# Nanobody mutations at the surface of a nuclease domain

The target is a Phage-Barnase-EndoU-ColicinE5/D-RelE like nuclease 2 domain-containing protein, and the sequence shown may be just one domain of it.

Target sequence: MRRLSDYADRDIRLTDERLEHIEQRSEMKGQIDRIEETLQKPDDIRKSEQDEDVFLYYRQYDETRVTEKYLLVVVKIGVDSPFVITAFYTDRIKSGTVVDVE

The binding site consists mostly of loops and strands, where acidic side chains lie among hydrophobic ones. The binder is a nanobody of 124 residues that meets this surface with all three complementarity-determining regions (CDRs).

Starting nanobody: QVQLQESGGGLVQAGGSLRLSCAASGRTYILVNVGWFRQAPGKEREFVAAIRLARGDTYDADSVKGRFAISRDNAKNTVYLQMNSLKPEDTAVYYCAASLRRRISTDESAYAYWGQGTQVTVSS

Predicted complex (target, then binder):
Amino acid sequence: MRRLSDYADRDIRLTDERLEHIEQRSEMKGQIDRIEETLQKPDDIRKSEQDEDVFLYYRQYDETRVTEKYLLVVVKIGVDSPFVITAFYTDRIKSGTVVDVE
Amino acid sequence: QVQLQESGGGLVQAGGSLRLSCAASGRTYILVNVGWFRQAPGKEREFVAAIRLARGDTYDADSVKGRFAISRDNAKNTVYLQMNSLKPEDTAVYYCAASLRRRISTDESAYAYWGQGTQVTVSS
């Protein structure tokens, strides 16, 4: 299990099970440093419309092995210790309530 | 949904001390910074002090530096403002406010959640 930090210095857990699931996408293999960078220096954060304890951290990358340029890291921040649900590259920032972190 | 409730205001003699409390309830785990603002009659609301909840580092307005101290107790979801060496100029309604922003800001527009305020009156 790894412990990552976000922009608010929160301790975000990334379990081996979750990392294994994330790396089922070949472009996500070896991307843990980018996952943490996205948590620490997001370009955009949205609150999920479907679960208000779920937050969508986005960061744009100029070079990826796919056509998608945003890394999305999906995080649960609730009463229990925060953790990474999943991460993947995407072309779009989903609708949702913008979180003002600047 | 986050609610903030101030307490501890009242009447105090100049040179005295008072401690304000700001209790957070609801979805408190999303909060990043908590601060205090105050508004004297006929004046604009102004920044007093703020604290980053995770690291505990603080920022104080020049007008209160050395006299006021902000602190937190994360287990109680409560932030405190210790006010010492009080002056009549400190008379105001004091508001607790909370922010999701990375950095502490002195601008009230940076704060998403607000309490109802507590009156502090400092007599000569």

At the start, CDR1 reaches the target's Glu52, Asp53, Phe55 and Ile77 to Val79, along with Tyr7 and Ala8. CDR2 faces the target's Asp9, while CDR3 lies against its Tyr7 and its tail, Val99 to Glu102. Numbering runs sequentially along each chain and follows no antibody scheme.

All structures and binding outcomes here are computer predictions, and none is measured. Each design mutates the incumbent, the best nanobody so far, and is compared with it.

## Charged contacts across the CDRs

The first design carries lysine in place of Arg27, arginine in place of Tyr29, glutamate in place of Arg101 and glutamine in place of Arg102. The predicted consequence for complex formation is a large loss, and no reliable pose emerges.

In the incumbent, Arg27 forms salt bridges with the target's Glu52 and Asp53, and Tyr29 rests on its Ile77 to Val79. Binder Arg101 pairs with target Asp100, and binder Arg102 lies against target Tyr7. Glutamate at 101 would bring like charges together, but the four mutations cannot be judged separately.

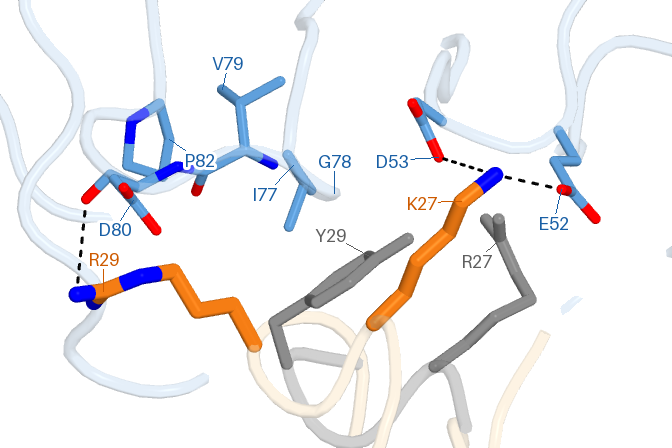
Arginine in place of Tyr29 and lysine in place of Arg27 near target Glu52, Asp53 and Ile77 to Asp80, with old side chains gray, new ones orange and target residues blue. Only one of the repeated predictions is pictured each time, with dashes for its possible hydrogen bonds; a bond that most other predictions lack is treated as absent in the text.

Lysine in place of Arg52, in CDR2, seems to make little difference to predicted binding, and the incumbent stays. The arginine's salt bridge to target Asp9 disappears, and the lysine finds no lasting partner. Binder Ala54 now packs against Asp9, which may compensate. The bridge appears dispensable.

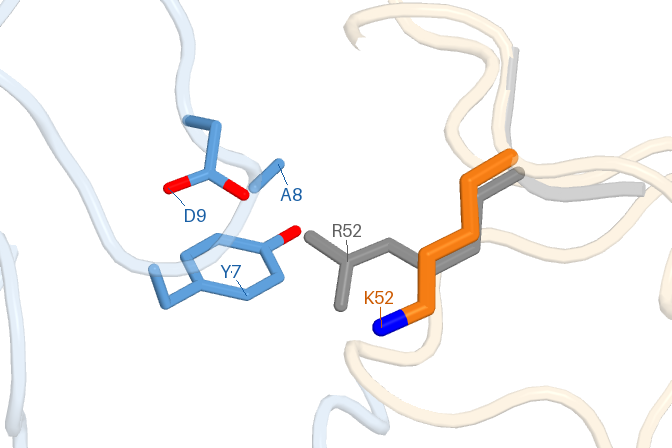
Lysine in place of Arg52, beside target Tyr7, Ala8 and Asp9.

With serine in place of Arg52, isoleucine in place of Leu100, threonine in place of Arg101 and leucine in place of Arg102, the nanobody is expected to be a far inferior binder. It cannot be placed with confidence.

In the incumbent, Leu100 touches target Val99 and hydrogen-bonds through its backbone to target Tyr7, while Arg102 makes a backbone hydrogen bond with target Val101. Such bonds do not need a particular side chain, but they do need the loop to keep its shape. Altered CDR3 geometry and the loss of positive charge are both plausible causes.

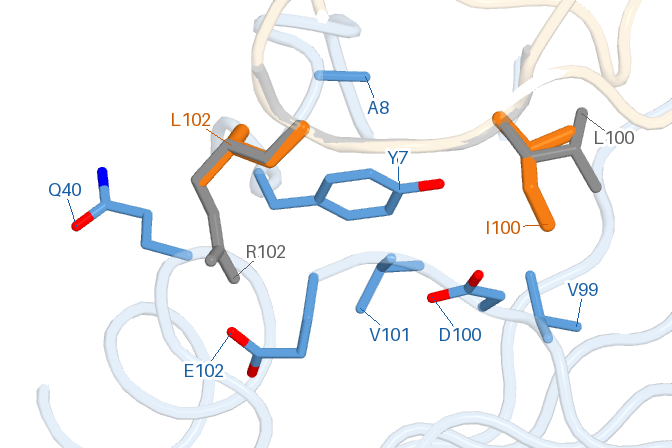
Leucine in place of Arg102 and isoleucine in place of Leu100, overlaid on the earlier design's pose near target Tyr7 and Val99 to Glu102.

The design bearing isoleucine in place of Arg52, glycine in place of Ala54, leucine in place of Arg55 and lysine in place of Arg101 is predicted to bind far worse than the incumbent. No dependable complex results. The CDR2 mutations remove both arginines that pair with target Asp9, as well as the methyl group that grazes Ala8 and Asp9. Lysine keeps the charge facing target Asp100, but its own effect is hidden among these changes.

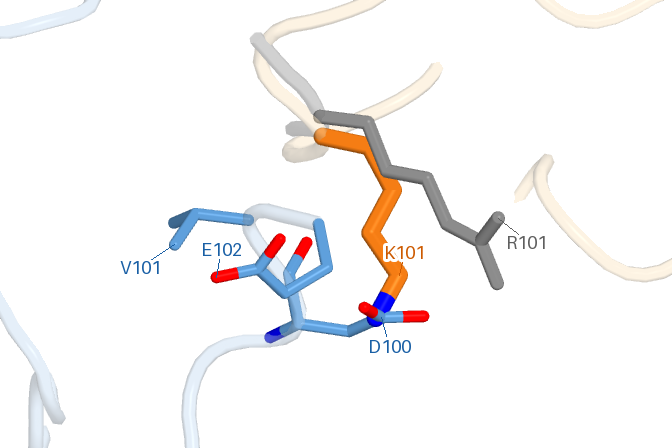
Lysine in place of Arg101, superimposed on the earlier design's pose beside target Asp100, Val101 and Glu102.

## Side-chain packing on the target's loops

With aspartate in place of Tyr29 alone, predicted binding is severely impaired, and the pose becomes uncertain. The tyrosine hydrogen-bonds to target Asp53 and spreads its ring over Ile77, Gly78 and Val79. Aspartate is too short to cover that surface and puts a negative charge near the target's Asp53 and Asp80. Lost packing and repulsion probably both contribute.

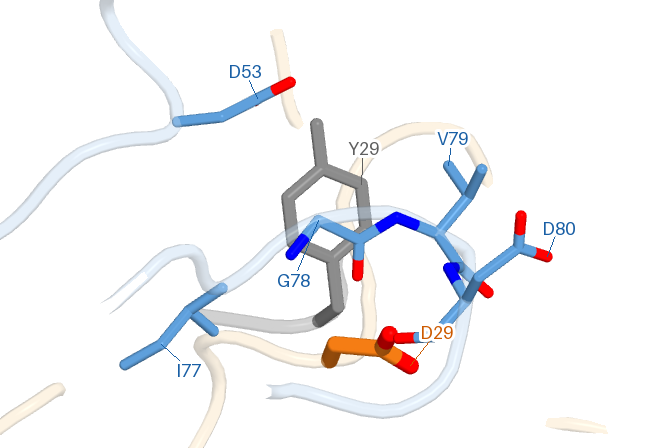
Aspartate in place of Tyr29, with target Asp53 and Ile77 to Asp80.

Another design combines threonine in place of Tyr29, isoleucine in place of Val32, and tyrosine in place of both Leu100 and Arg101. The computed result is a large loss of binding, with no well-defined complex. Threonine gives up the aromatic ring, and isoleucine adds bulk where binder Val32 already fits against target Tyr7 and Ala8. The new tyrosines enlarge position 100 and remove the charge facing target Asp100. Any of these could be responsible.

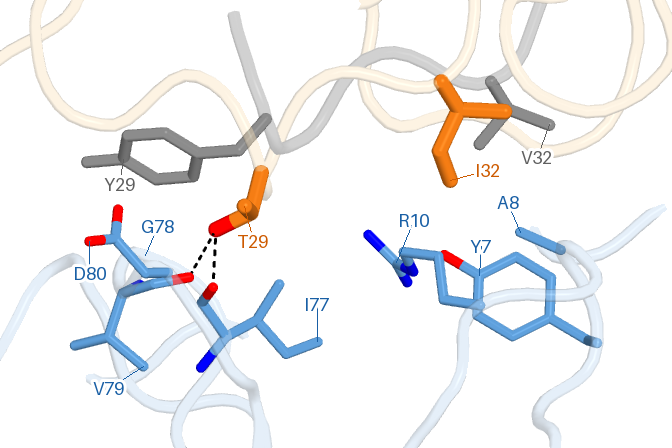
Threonine in place of Tyr29 and isoleucine in place of Val32, near target Tyr7, Ala8, Arg10 and Ile77 to Asp80.

Isoleucine in place of Arg52, now on its own, seems to hurt predicted binding, plainly though less severely. The salt bridge to target Asp9 is no longer possible, and no trustworthy pose is found. Lysine also gives up that bridge without penalty, so the bridge alone is an inadequate explanation. The short, beta-branched isoleucine may suit CDR2 less well than a long, flexible chain.

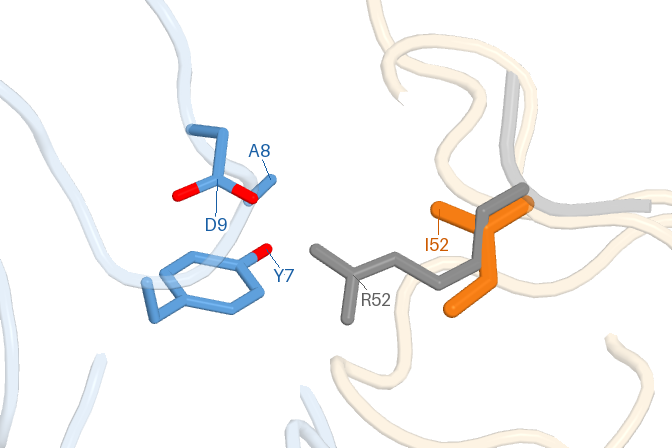
Isoleucine in place of Arg52, next to target Tyr7, Ala8 and Asp9.

With tyrosine in place of Arg101 as the only mutation, the nanobody is expected to prove a far weaker binder. Its position on the target is unresolved. The arginine lies along the target's Asp100, Val101 and Glu102 and forms a salt bridge with Asp100. Tyrosine offers bulk but no positive charge, which suggests that this acidic tail needs a flexible, basic partner.

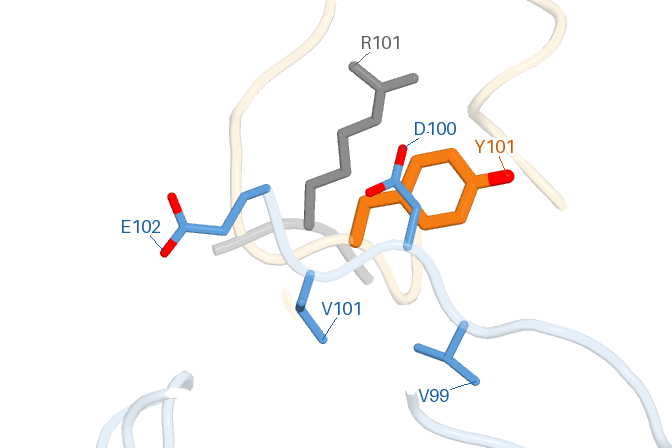
Tyrosine in place of Arg101, alongside target Val99 to Glu102.

## The surface around target Asp9 and Arg10

The design bearing tyrosine in place of Ala54 is predicted to bind far better than the incumbent, and it takes over that role. Alanine only brushes the target's Ala8 and Asp9, whereas tyrosine packs against Asp9 and Arg10. The broad ring probably covers surface that a methyl group leaves exposed, and aromatic rings are good partners for arginine. In this new incumbent, binder Arg52 has no lasting target contact and Arg55 only grazes Asp9.

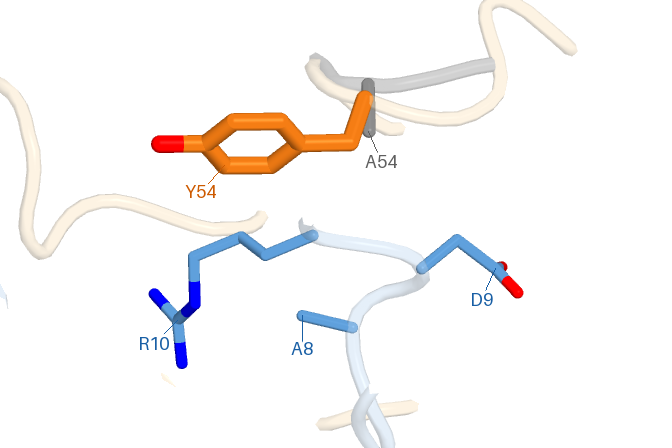
Tyrosine in place of Ala54, with target Ala8, Asp9 and Arg10.

With valine in place of Tyr54, glycine in place of Arg55, arginine in place of Leu100 and histidine in place of Arg101, predicted binding is greatly impaired. No convincing pose remains. Valine lacks the ring that covers target Asp9 and Arg10, and glycine removes a lightly engaged side chain. Arginine puts a charge where leucine meets target Val99, and the mostly neutral histidine is a poor counter-charge for target Asp100. Their separate shares are unknown.

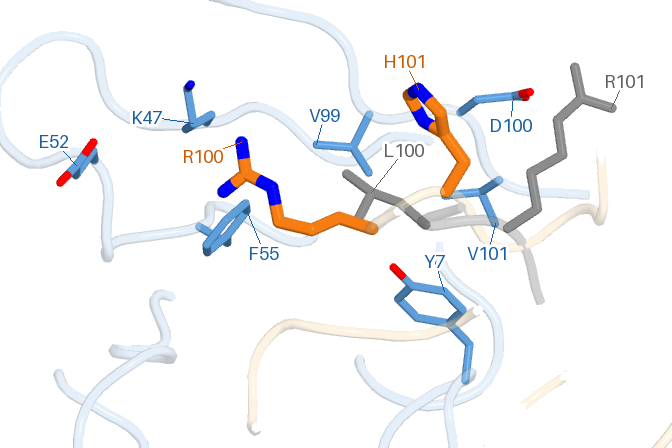
Arginine in place of Leu100 and histidine in place of Arg101, near target Tyr7, Phe55 and Val99 to Val101.

Lysine in place of Tyr54 brings a large predicted loss in complex formation. The lysine still packs against target Asp9, but no longer against Arg10. Elsewhere, binder Ile30 gains a backbone hydrogen bond to target Arg10, and binder Val32 loses its packing on target Tyr7. Position 54 appears to benefit more from a ring than from a positive charge, which may also be repelled by Arg10.

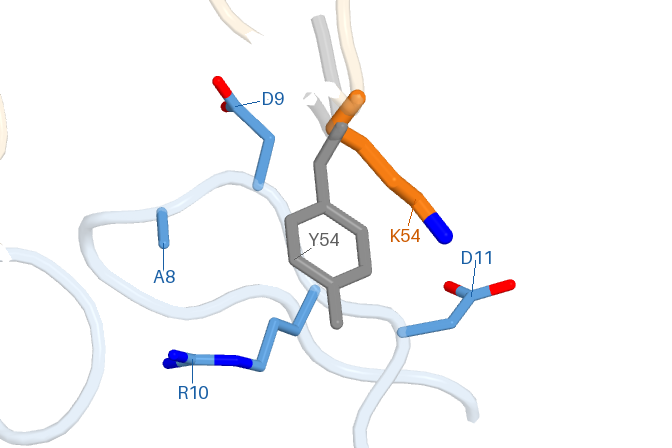
Lysine in place of Tyr54, beside target Ala8 to Asp11.

The combination of lysine in place of Arg27, histidine in place of Arg52, leucine in place of Arg101 and valine in place of Arg102 seems to hurt predicted binding badly. The nanobody has no settled placement.

Arg52 has no stable contact to lose, and lysine keeps the charge facing target Glu52 and Asp53. The CDR3 mutations, however, remove the partner of target Asp100 and the side chain that here meets target Tyr7 and the backbone of Gln40. Harm from an uncharged residue at 101 would fit the earlier tyrosine result, though it is not isolated here.

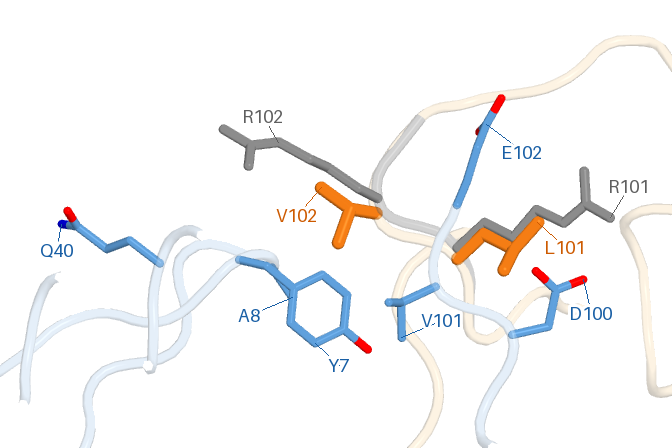
Valine in place of Arg102 and leucine in place of Arg101, laid over the earlier design's pose near target Tyr7, Gln40 and Asp100 to Glu102.

With lysine in place of Arg55, the nanobody is expected to be a roughly equivalent binder, and the incumbent is retained. Each side chain makes only glancing contact with target Asp9. Keeping the charge at a lightly used position plausibly changes little.

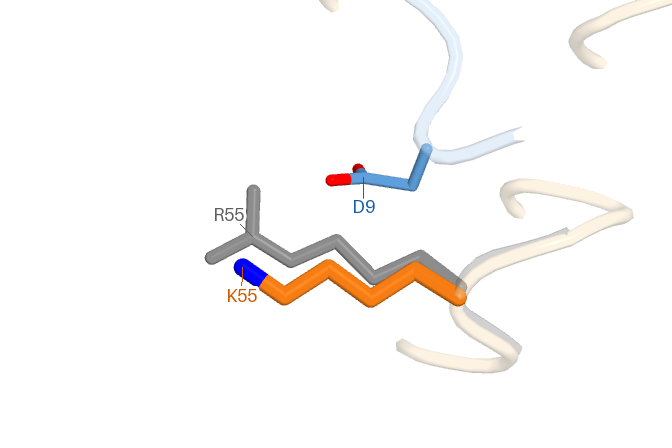
Lysine in place of Arg55, shown with target Asp9.

## CDR1, CDR2 and the margins of the site

The design bearing alanine in place of Thr28 is predicted to bind better than the incumbent and replaces it. Threonine has no persistent target contact, and alanine only just reaches target Gly78.

The larger changes involve the neighbours. Binder Arg27 now packs against target Gly78, while binder Tyr29 gains a backbone hydrogen bond with Gly78 and packing on Asp80. Tyr29 also gives up its contacts with target Asp53 and Ile77, so its hydrogen bond to Asp53 is apparently expendable. Removing a branched side chain may let CDR1 settle more closely along the target loop.

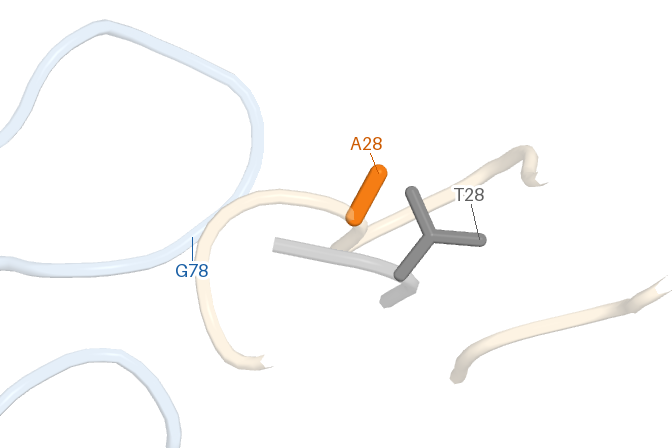
Alanine in place of Thr28, next to target Gly78.

With leucine in place of Gly26, aspartate in place of Val32, tyrosine in place of Arg55 and tryptophan in place of Arg102, predicted binding is heavily impaired. No credible complex is obtained.

Leucine adds bulk where glycine skims the target's Gly78 and Val79, and aspartate puts a charge against its Tyr7 and Ala8. Tyrosine removes the salt bridge that Arg55 makes with target Asp9 in this incumbent, and tryptophan may crowd target Tyr7. No single cause can be identified.

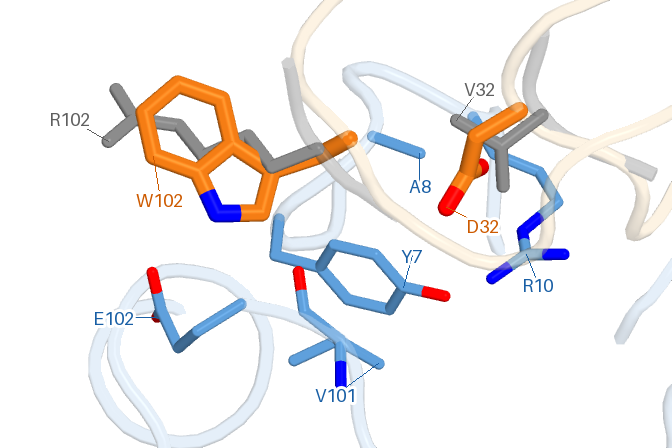
Tryptophan in place of Arg102 and aspartate in place of Val32, set onto the earlier design's pose near target Tyr7, Ala8, Val101 and Glu102.

A further design carries methionine in place of Arg52, lysine in place of Arg55, asparagine in place of Asp57 and aspartate in place of Ser99. The predicted consequence is a gain in binding, and all four mutations are kept.

Binder positions 52, 57 and 99 make no sustained target contact before or after. At 55, the salt bridge to target Asp9 gives way to a hydrogen bond with the backbone of Tyr7 and packing on Ala8 and Asp9. Binder Arg101 loses its packing on target Glu102. Lysine at 55 is neutral when tried alone in an earlier incumbent, so it cannot simply take the credit, and the contacts leave the gain partly unexplained.

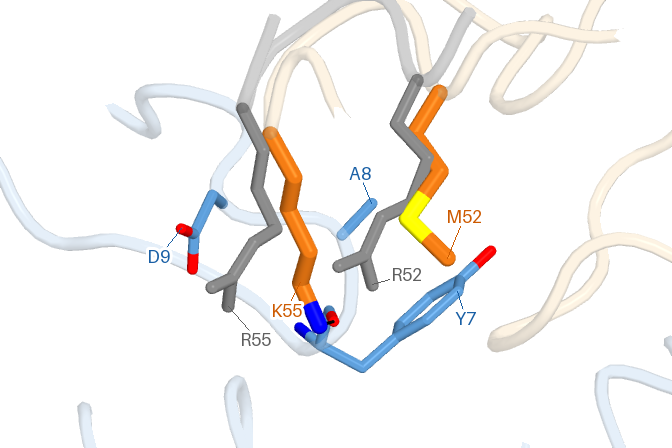
Lysine in place of Arg55 and methionine in place of Arg52, with target Tyr7, Ala8 and Asp9.

## The assembled interface

This last design is the best overall, with a confidently modelled interface and far better predicted binding than the starting nanobody. It carries the mutations to Ala28, Met52, Tyr54, Lys55, Asn57 and Asp99.

Final nanobody: QVQLQESGGGLVQAGGSLRLSCAASGRAYILVNVGWFRQAPGKEREFVAAIMLYKGNTYDADSVKGRFAISRDNAKNTVYLQMNSLKPEDTAVYYCAADLRRRISTDESAYAYWGQGTQVTVSS

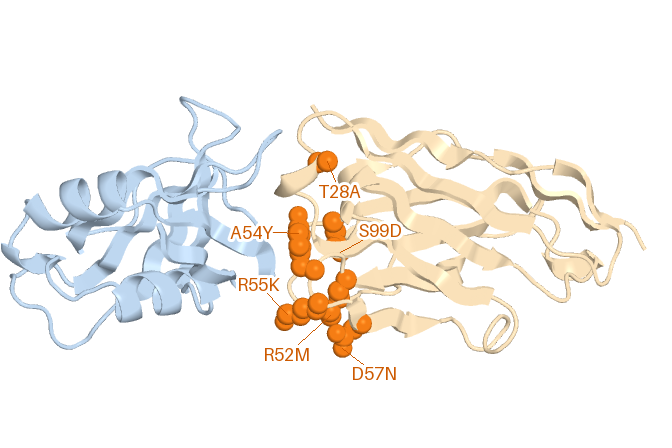
The whole final complex, with the target pale blue, the binder pale orange and the side chains that differ from the start as orange spheres.

The predictions favor a binder that places aromatic rings on the target's exposed surfaces and basic side chains at its acidic edges. Single mutations give the clearest support for tyrosine at 54 over target Asp9 and Arg10, tyrosine at 29 along target Gly78 to Pro82, and arginine at 101 opposite target Asp100. They also favor the small alanine over threonine at 28.

Other positions carry the modelled interface but are never mutated alone. Binder Arg27 pairs with target Glu52 and Asp53, and binder Arg102 pairs with target Glu102 while resting on Tyr7. The hydrophobic Ile30 covers target Phe55 and Ile77, and Val32 covers target Tyr7 and Ala8. The backbones of binder Leu100 and Arg102 hydrogen-bond to target Tyr7 and Val101, respectively.

Position 55 accepts arginine or lysine, and 52 appears to tolerate long, unbranched side chains, charged or not. The predictions disfavor aspartate at 29, isoleucine at 52, lysine or alanine at 54 and tyrosine at 101. They also argue against changing several contact residues at once, particularly when Arg101 or Arg102 is among them.